# Substitutions in a minibinder against a Xanthomonas XVIPCD protein

The binder covers a surface of beta strands and adjoining loops on an XVIPCD domain-containing protein from Xanthomonas campestris pv. translucens. The strands present aromatic, aliphatic and polar side chains, while the loops are rich in charged residues, glycine and proline.

Target sequence: MHQQCVAGTQALDRQLGRSPDAASACMAASLTDLAARSGLERVDRVLLSEGGRNAQAGERVFVVQGDPKDPDHRWAQMPTDEAVHTPVAQSFERLAEFDQQQALAQTQQAAMQQEVQQQAQRQGAV

Starting sequence of the helical, 79-residue minibinder: MNYDAAFQKLGRLAKKAKSLKEAKRILKELDRVYTEYKKAVEEAEGKDDGALDAIGSFDSRPYDTIRDYLVKLIKKLSQ

Predicted complex (target, then binder):
């Protein structure tokens, strides 16, 4: 996930005529956390907003899974200023916390499925 | 309402649509949701940034992508 966000951010920097800098590193880490929390399986592109009623061009940054021209592509977004100003360490701390929460939820789900199966076995004497 | 999730759901439905009736139903729902999104954005303008972030989608790209797909699909299925 993180390497894909680095590659997407580097491609965006090239498109904008920018050299990679500390803001690029912060963005790649922020977008890694965003993509994971949003349930993306991969990041194929990093895009800036094109501008609209409630956002100017570049105000939001997107991580995209799939082709943006495919109607079933997936994405997540965040403010660009937040992405470039969140410290890298903070983004990875949030990601680590999220991963721990997911592991706990999976353990609890497995325990619930085992309890349901045990109840079905006891009541399945038909 | 989080409109990113709403548009992603409509995009999945559009990709799975196989009949003219289904495609037209999804297109109508897409246009209704987009109208509601634009009104929600207008109502959130001038409020704190948290209100706008909770709405999600900030440009027309997802709507345009799904709508163009459905229009082409309806034309194809009408032949």
């Amino acid at each position: 996930m993180h390497q894909q966000c680095v590659a997407g951010t580097q491609a965006l920097d090239r498109q904008l005529g920018r050299s990679p800098d500390a803001a690029s590193a912060c963005m790649a880490a922020s977008l890694t956390d965003l993509a994971a929390r949003s349930g993306l399986e991969r990041v194929d592109r990093v895009l800036l907003s094109e501008g609209g009623r409630n956002a100017q061009a570049g105000e939001r940054v997107f991580v995209v899974q799939g082709d943006p021209k495919d109607p079933d592509h997936r994405w997540a977004q965040m403010p660009t200023d937040e992405a470039v100003h969140t410290p890298v360490a903070q983004s990875f701390e949030r990601l680590a916390e999220f991963d721990q929460q997911q592991a706990l939820a999976q353990t609890q789900q497995a325990a619930m499925q085992q309890e349901v199966q045990q109840q079905a076995q006891r009541q399945g004497a038909v | 309402m989080n409109y990113d999730a709403a548009f992603q759901k409509l995009g999945r439905l559009a990709k799975k649509a196989k009949s003219l009736k289904e495609a037209k139903r999804i297109l109508k729902e897409l246009d209704r949701v987009y109208t509601e999104y634009k009104k929600a954005v207008e109502e959130a303008e001038g409020k704190d940034d948290g209100a706008l972030d909770a709405i999600g989608s900030f440009d027309s790209r997802p709507y345009d992508t799904i709508r163009d797909y459905l229009v082409k699909l309806i034309k194809k299925l009408s032949q």

All structures and binding effects described here are computed predictions rather than measurements. Each design is made from, and compared with, the best one so far, called the working design.

## P62V

Binder P62, in helix 4, rests against target W75. Replacing it with valine is predicted to weaken binding. The variant has no reliable pose, so its contacts are unknown. Proline's compact ring may fit beside the tryptophan better than a branched side chain does, and it is retained.

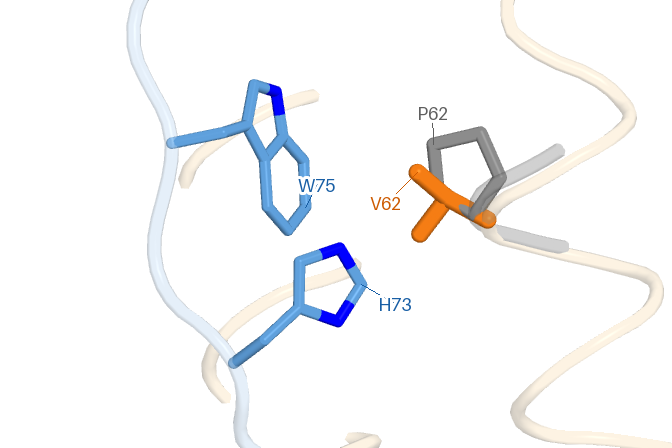
P62V beside target H73 and W75, with the old side chain gray, the new one orange and target residues blue. The close-ups each come from a single predicted structure, whose polar contacts are dashed; some don't hold up in repeat predictions, and the text doesn't count them.

## R12L

Binder R12, in helix 1, only grazes target P71 and D72. In predicted binding, R12L against the working design is a tie. Leucine makes the same marginal contacts, although binder Q8 now reaches target R74. Charge seems to matter little at this peripheral position, and the substitution is not kept.

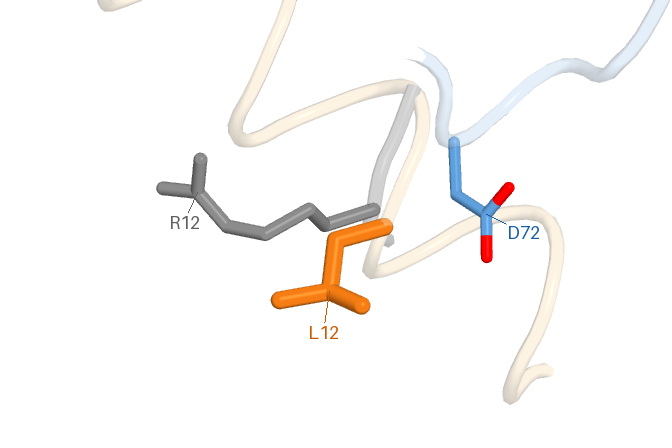
R12L near target D72.

## D4N

Binder D4, in helix 1, hydrogen-bonds to target W75 and Q77 and lies against the tryptophan. In the model, D4N renders the binder less sticky toward the target, with no dependable pose. Asparagine has nearly the shape of aspartate, so the loss suggests that the negative charge, or the second hydrogen-bond acceptor, matters. Aspartate stays.

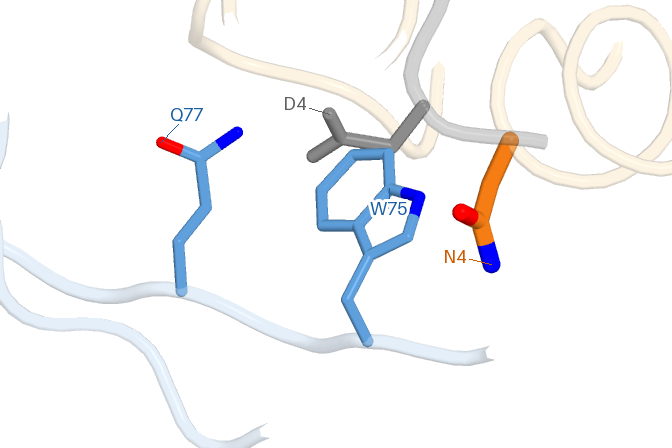
D4N with target W75 and Q77.

## S60K

Binder S60, in helix 4, has no lasting contact with the target. Adding S60K is expected to make binding tighter, and the variant becomes the working design.

Lysine finds no steady partner either. Elsewhere, binder E45, D59 and T65 gain packing against target N54, F62 and P71, respectively. Binder V41 leaves target N54, and binder D59 loses its hydrogen bond to the target's E50 backbone. The benefit may be indirect, but these exchanges do not clearly explain it.

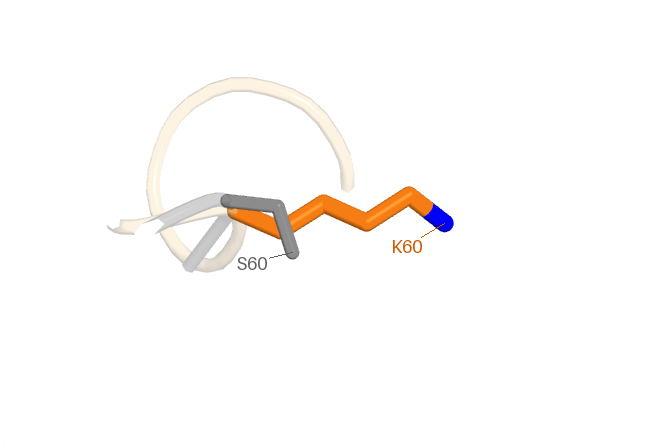
S60K, with no target residue close enough to draw.

## E45R+R61T

Binder E45, in a loop, touches and hydrogen-bonds to target N54, while binder R61, in helix 4, brushes target F62, P68 and H73. Carrying E45R+R61T, the binder forms a predicted interaction far weaker than that of the working design. Its placement is uncertain. Reversing a charge near target R53 or shortening the binder's arginine could each be responsible, and neither substitution is adopted.

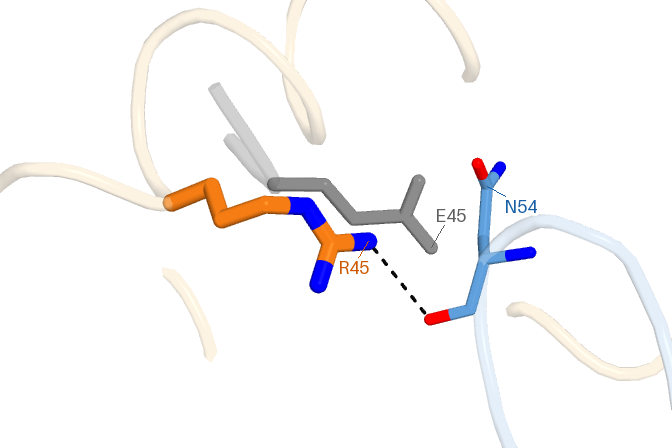
E45R beside target N54.

## G56L+Y69I

Binder G56, in a loop, lightly contacts target R60 and Q77, and binder Y69, in helix 4, lies against target P71. G56L+Y69I greatly weakens predicted binding and is discarded. No trustworthy pose emerges. Leucine may crowd the loop, or isoleucine may lack the flat face that suits a proline ring, but this design cannot separate the two effects.

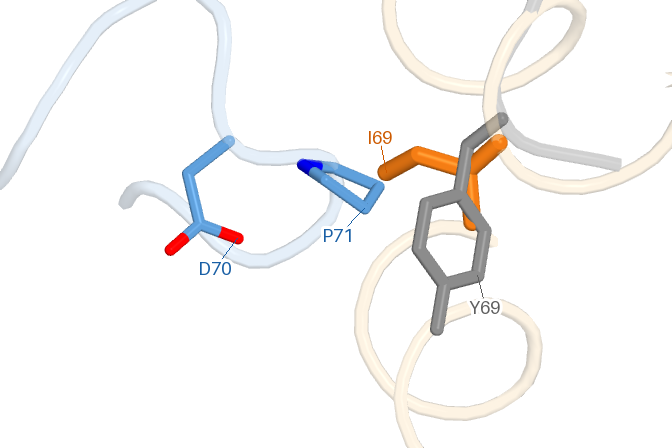
Y69I near target D70 and P71, with the variant laid onto the earlier design's pose.

## D4H

Binder D4 still hydrogen-bonds to target W75 and Q77. Between D4H and the working design, a large predicted advantage goes to the working design. The variant cannot be placed with confidence. Histidine, like asparagine, lacks the negative charge, and its added bulk may account for the heavier penalty.

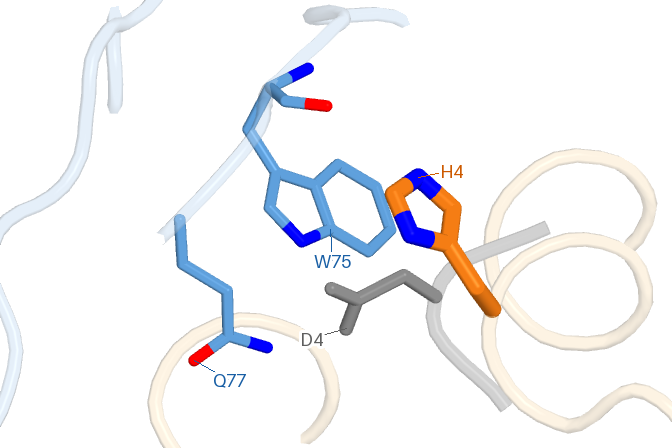
D4H with target W75 and Q77.

## D4Q+Q8K

Binder D4 engages target W75 and Q77. One helical turn away, Q8 lies against target R74 and W75 and hydrogen-bonds to the latter's backbone. As modelled, D4Q+Q8K makes the binder far less sticky, so the pair is dropped. The bound arrangement is unresolved. Losing the carboxylate fits the earlier results, though placing lysine near positively charged target R74 could also contribute.

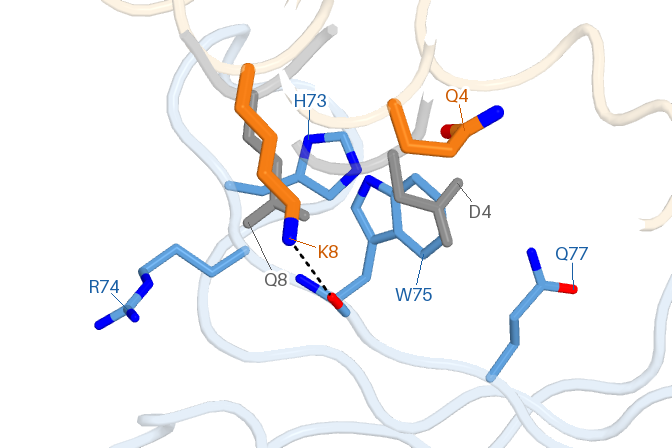
D4Q+Q8K with target H73, R74, W75 and Q77.

## F7L

Binder F7, in helix 1, sits against target W75. Adding F7L is predicted to make binding much tighter, and it joins S60K in the working design.

Leucine keeps the tryptophan contact, and the pose shifts. Binder D4 now also presses against target Q77, while binder Y37 touches target R53 and hydrogen-bonds to its backbone. Packing is lost between binder E45 and target N54, and between binder T65 and target D70 and P71. The smaller hydrophobic side chain plausibly lets the whole binder seat more favorably.

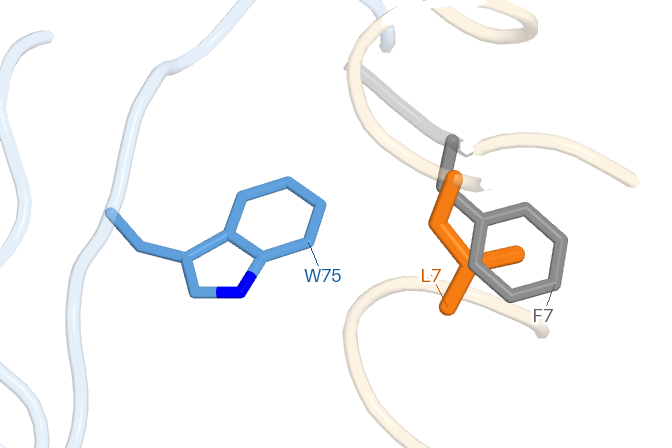
F7L beside target W75.

## Y37N+I55V

Binder Y37, in helix 2, meets target R53 and N54 through packing and hydrogen bonds, while binder I55, in helix 3, just reaches N54. With Y37N+I55V, the computed interaction is weaker than that of the working design, which stands.

Neither new residue holds a target contact, and binder K38 and V41 also part from target R53. Contacts gained by binder Q8, R61 and T65 apparently do not compensate. Losing tyrosine's reach is the likelier cause, although it is not isolated.

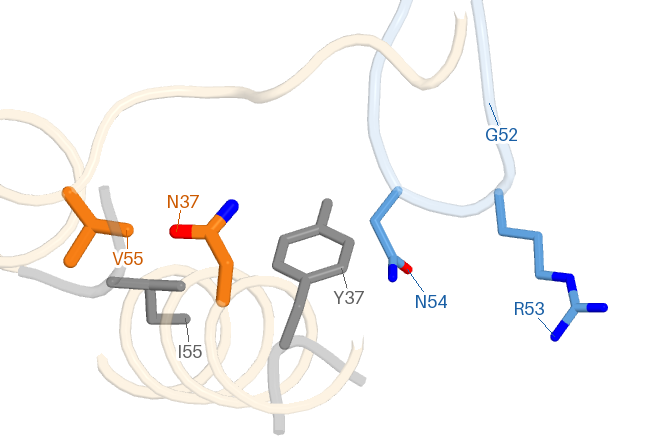
Y37N+I55V near target G52, R53 and N54.

## K39N

Binder K39, in helix 2, makes no persistent contact with the target. K39N has essentially no effect on predicted binding. Asparagine is equally unengaged, as expected for a position outside the interface, and the working design keeps lysine.

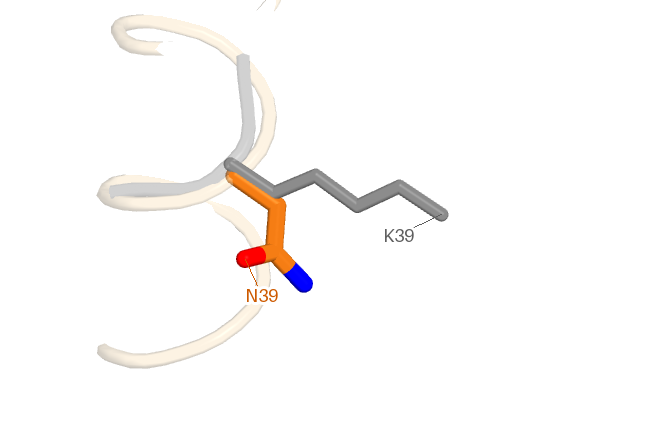
K39N, with no target residue near enough to show.

## L52M

Binder L52, in helix 3, skims target N54. Comparing L52M with the working design gives a near tie in computed binding. Methionine lies more fully against that asparagine, but a nonpolar contact with a polar loop residue may be worth little. The substitution is not carried forward.

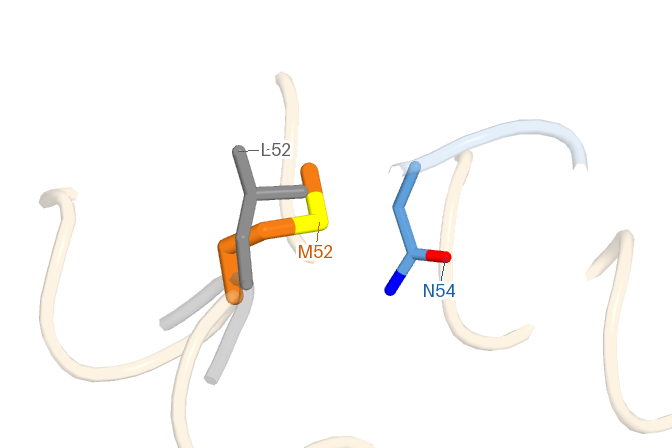
L52M beside target N54.

## R61K

In the current pose, binder R61 lies along target L47 and E50 and hydrogen-bonds to target H73. R61K is predicted to leave the binder much less sticky, so arginine remains.

Lysine forms a salt bridge with target E50 but gives up L47 and H73. Binder Y37 also loses its backbone partners at target R53 and N54. Positive charge alone seems insufficient: arginine's longer reach and broad guanidinium group probably suit this site better.

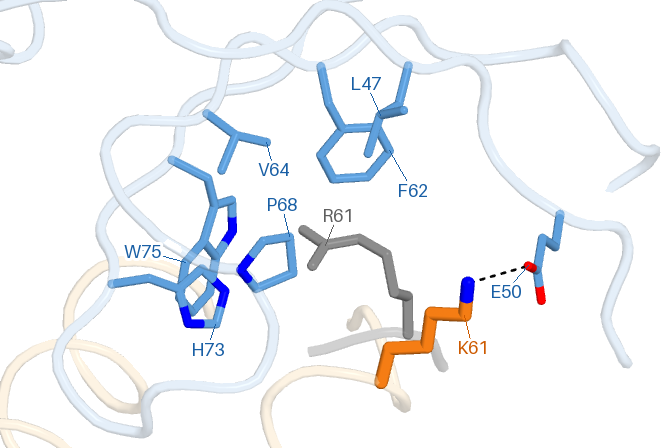
R61K among target L47, E50, F62, V64, P68, H73 and W75.

## Y69E

Binder Y69 rests on target P71. Introducing Y69E is expected to make binding far weaker, and it yields no reliable pose. Glutamate removes the aromatic surface and brings negative charge toward a loop containing target D70 and D72. Loss of the ring, shared with the earlier design containing Y69I, is a plausible common cause. Tyrosine stays.

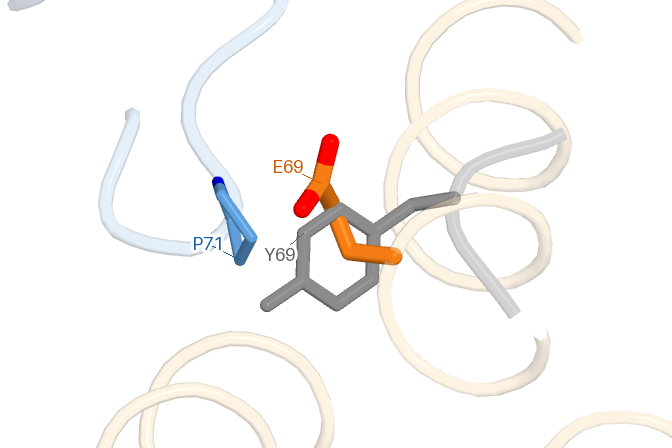
Y69E beside target P71.

## D59S

Binder D59, in a loop, contacts target S49, E50 and F62 and hydrogen-bonds to the backbone of target E50 and G51. Carrying D59S, the binder forms a weaker modelled interaction than the working design, which is unchanged.

Serine still touches target F62 but now hydrogen-bonds to target W75 and Q77, while binder Y37 releases target R53. The new bonds appear not to replace the carboxylate's hold on the loop backbone.

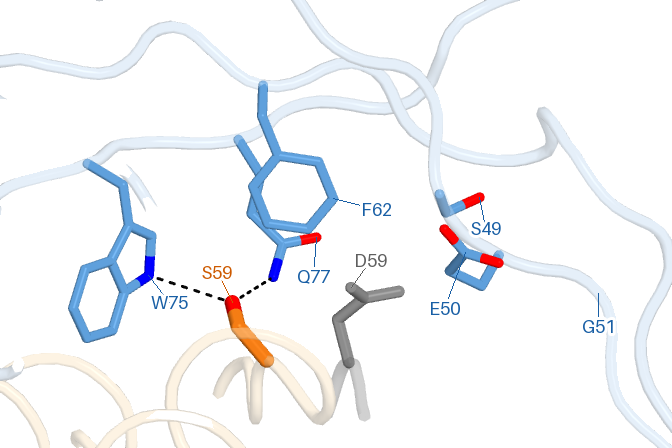
D59S among target S49, E50, G51, F62, W75 and Q77.

## D4H+Y37I

Binder D4 hydrogen-bonds to target W75 and Q77, and binder Y37 to target R53 and N54. D4H+Y37I sharply weakens predicted binding and is set aside.

Histidine touches target W75 and bonds to its backbone but loses Q77. Isoleucine has no stable target contact. D4H alone is already costly in an earlier background, so the share due to Y37I is unknown.

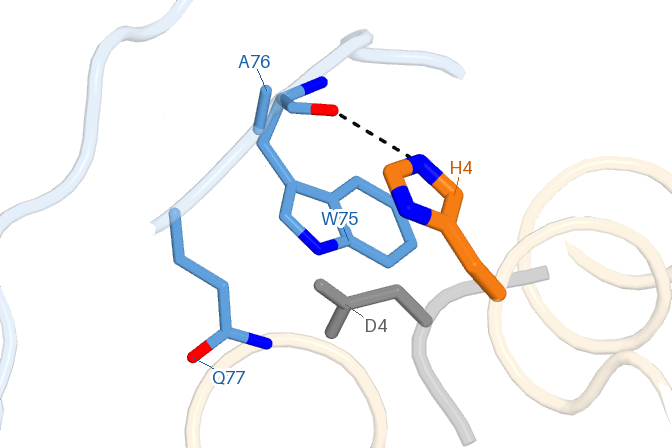
D4H with target W75, A76 and Q77.

## L7F+T65V

Binder L7 contacts target W75. Binder T65, in helix 4, touches target K69 and hydrogen-bonds to the backbone of target P68. Set against L7F+T65V, the working design holds a large predicted advantage and is retained.

Both new residues keep their packing partners, but valine lacks the hydroxyl needed for the hydrogen bond. Binder Y37 also loses its bonds to the backbone of target R53 and N54. Undoing the favorable F7L could explain much of the loss, leaving the cost of T65V uncertain.

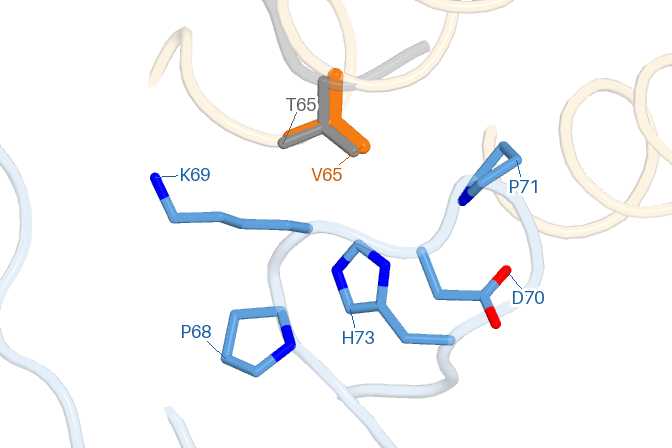
T65V beside target P68, K69, D70, P71 and H73.

## K38Q+F58P

Binder K38, in helix 2, lies against target R53, while binder F58, in a loop, now only brushes target G51 and G52. K38Q+F58P is predicted to render the binder stickier, and both substitutions are kept.

Glutamine maintains the R53 contact, and proline grazes G51. Binder Y37 trades target R53 for a hydrogen bond to Q77, binder E42 bonds to target N54, and binder Q8 meets target R74. Binder D4 loses its packing against target Q77. Removing a positive charge beside an arginine may help, as may stiffening the loop, but neither substitution is tested alone.

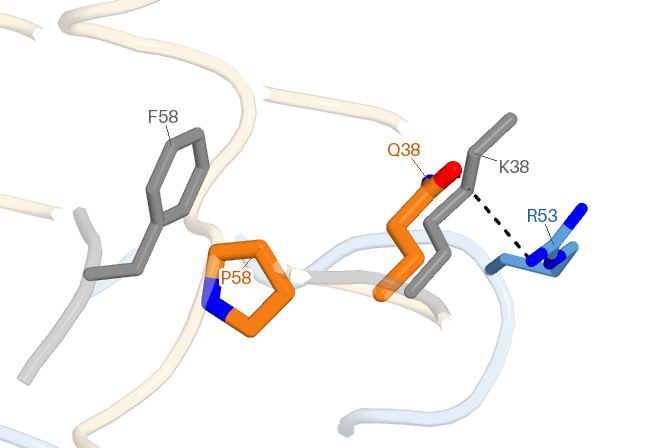
K38Q+F58P near target R53, with the earlier binder laid onto the variant's pose.

## The final design: F7L+K38Q+F58P+S60K

The best design overall carries these four substitutions. It is predicted to bind far better than the starting design, with a confidently modelled interface.

Final sequence: MNYDAALQKLGRLAKKAKSLKEAKRILKELDRVYTEYQKAVEEAEGKDDGALDAIGSPDKRPYDTIRDYLVKLIKKLSQ

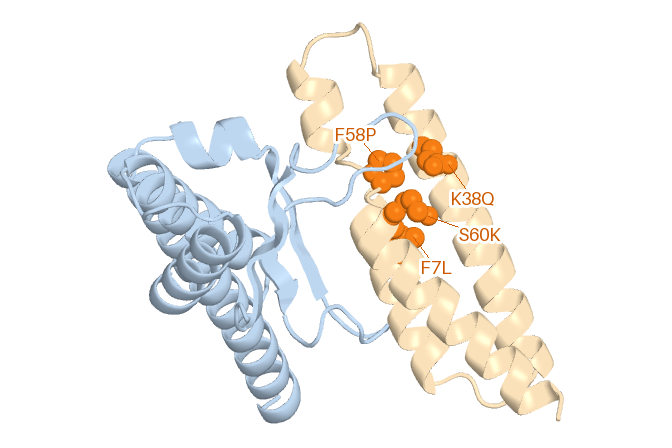
The whole final complex, with the target pale blue, the binder pale orange and side chains that differ from the start as orange spheres.

## What this target wants from a binder

The predictions favor surrounding target W75 with binder D4, L7, Q8 and P62. Position 4 prefers aspartate, which also hydrogen-bonds to target Q77. Position 7 prefers leucine to phenylalanine, and position 62 prefers proline to valine.

Around target E50, they favor aspartate at binder position 59 to hold the loop backbone, and arginine at 61 to span target L47, E50 and H73. Target P71 is covered by binder K15, I66 and Y69, with an aromatic ring apparently preferred at 69. Nearby, binder K15 pairs with target D70, and the hydroxyl of binder T65 may help by bonding to the target backbone.

Target R53 and R60 meet the acidic binder residues E42 and D53, though neither pairing is tested by substitution. The favored binder also keeps Y37 and combines a neutral Q38 with P58, choices supported only by paired substitutions. Lysine is preferred to serine at binder position 60, for reasons that remain unclear.

The predictions argue against removing the binder's carboxylates at 4 and 59, placing an acid at 69, or treating lysine as equivalent to arginine at 61. The substitutions tried at binder positions 12, 39 and 52 make little predicted difference.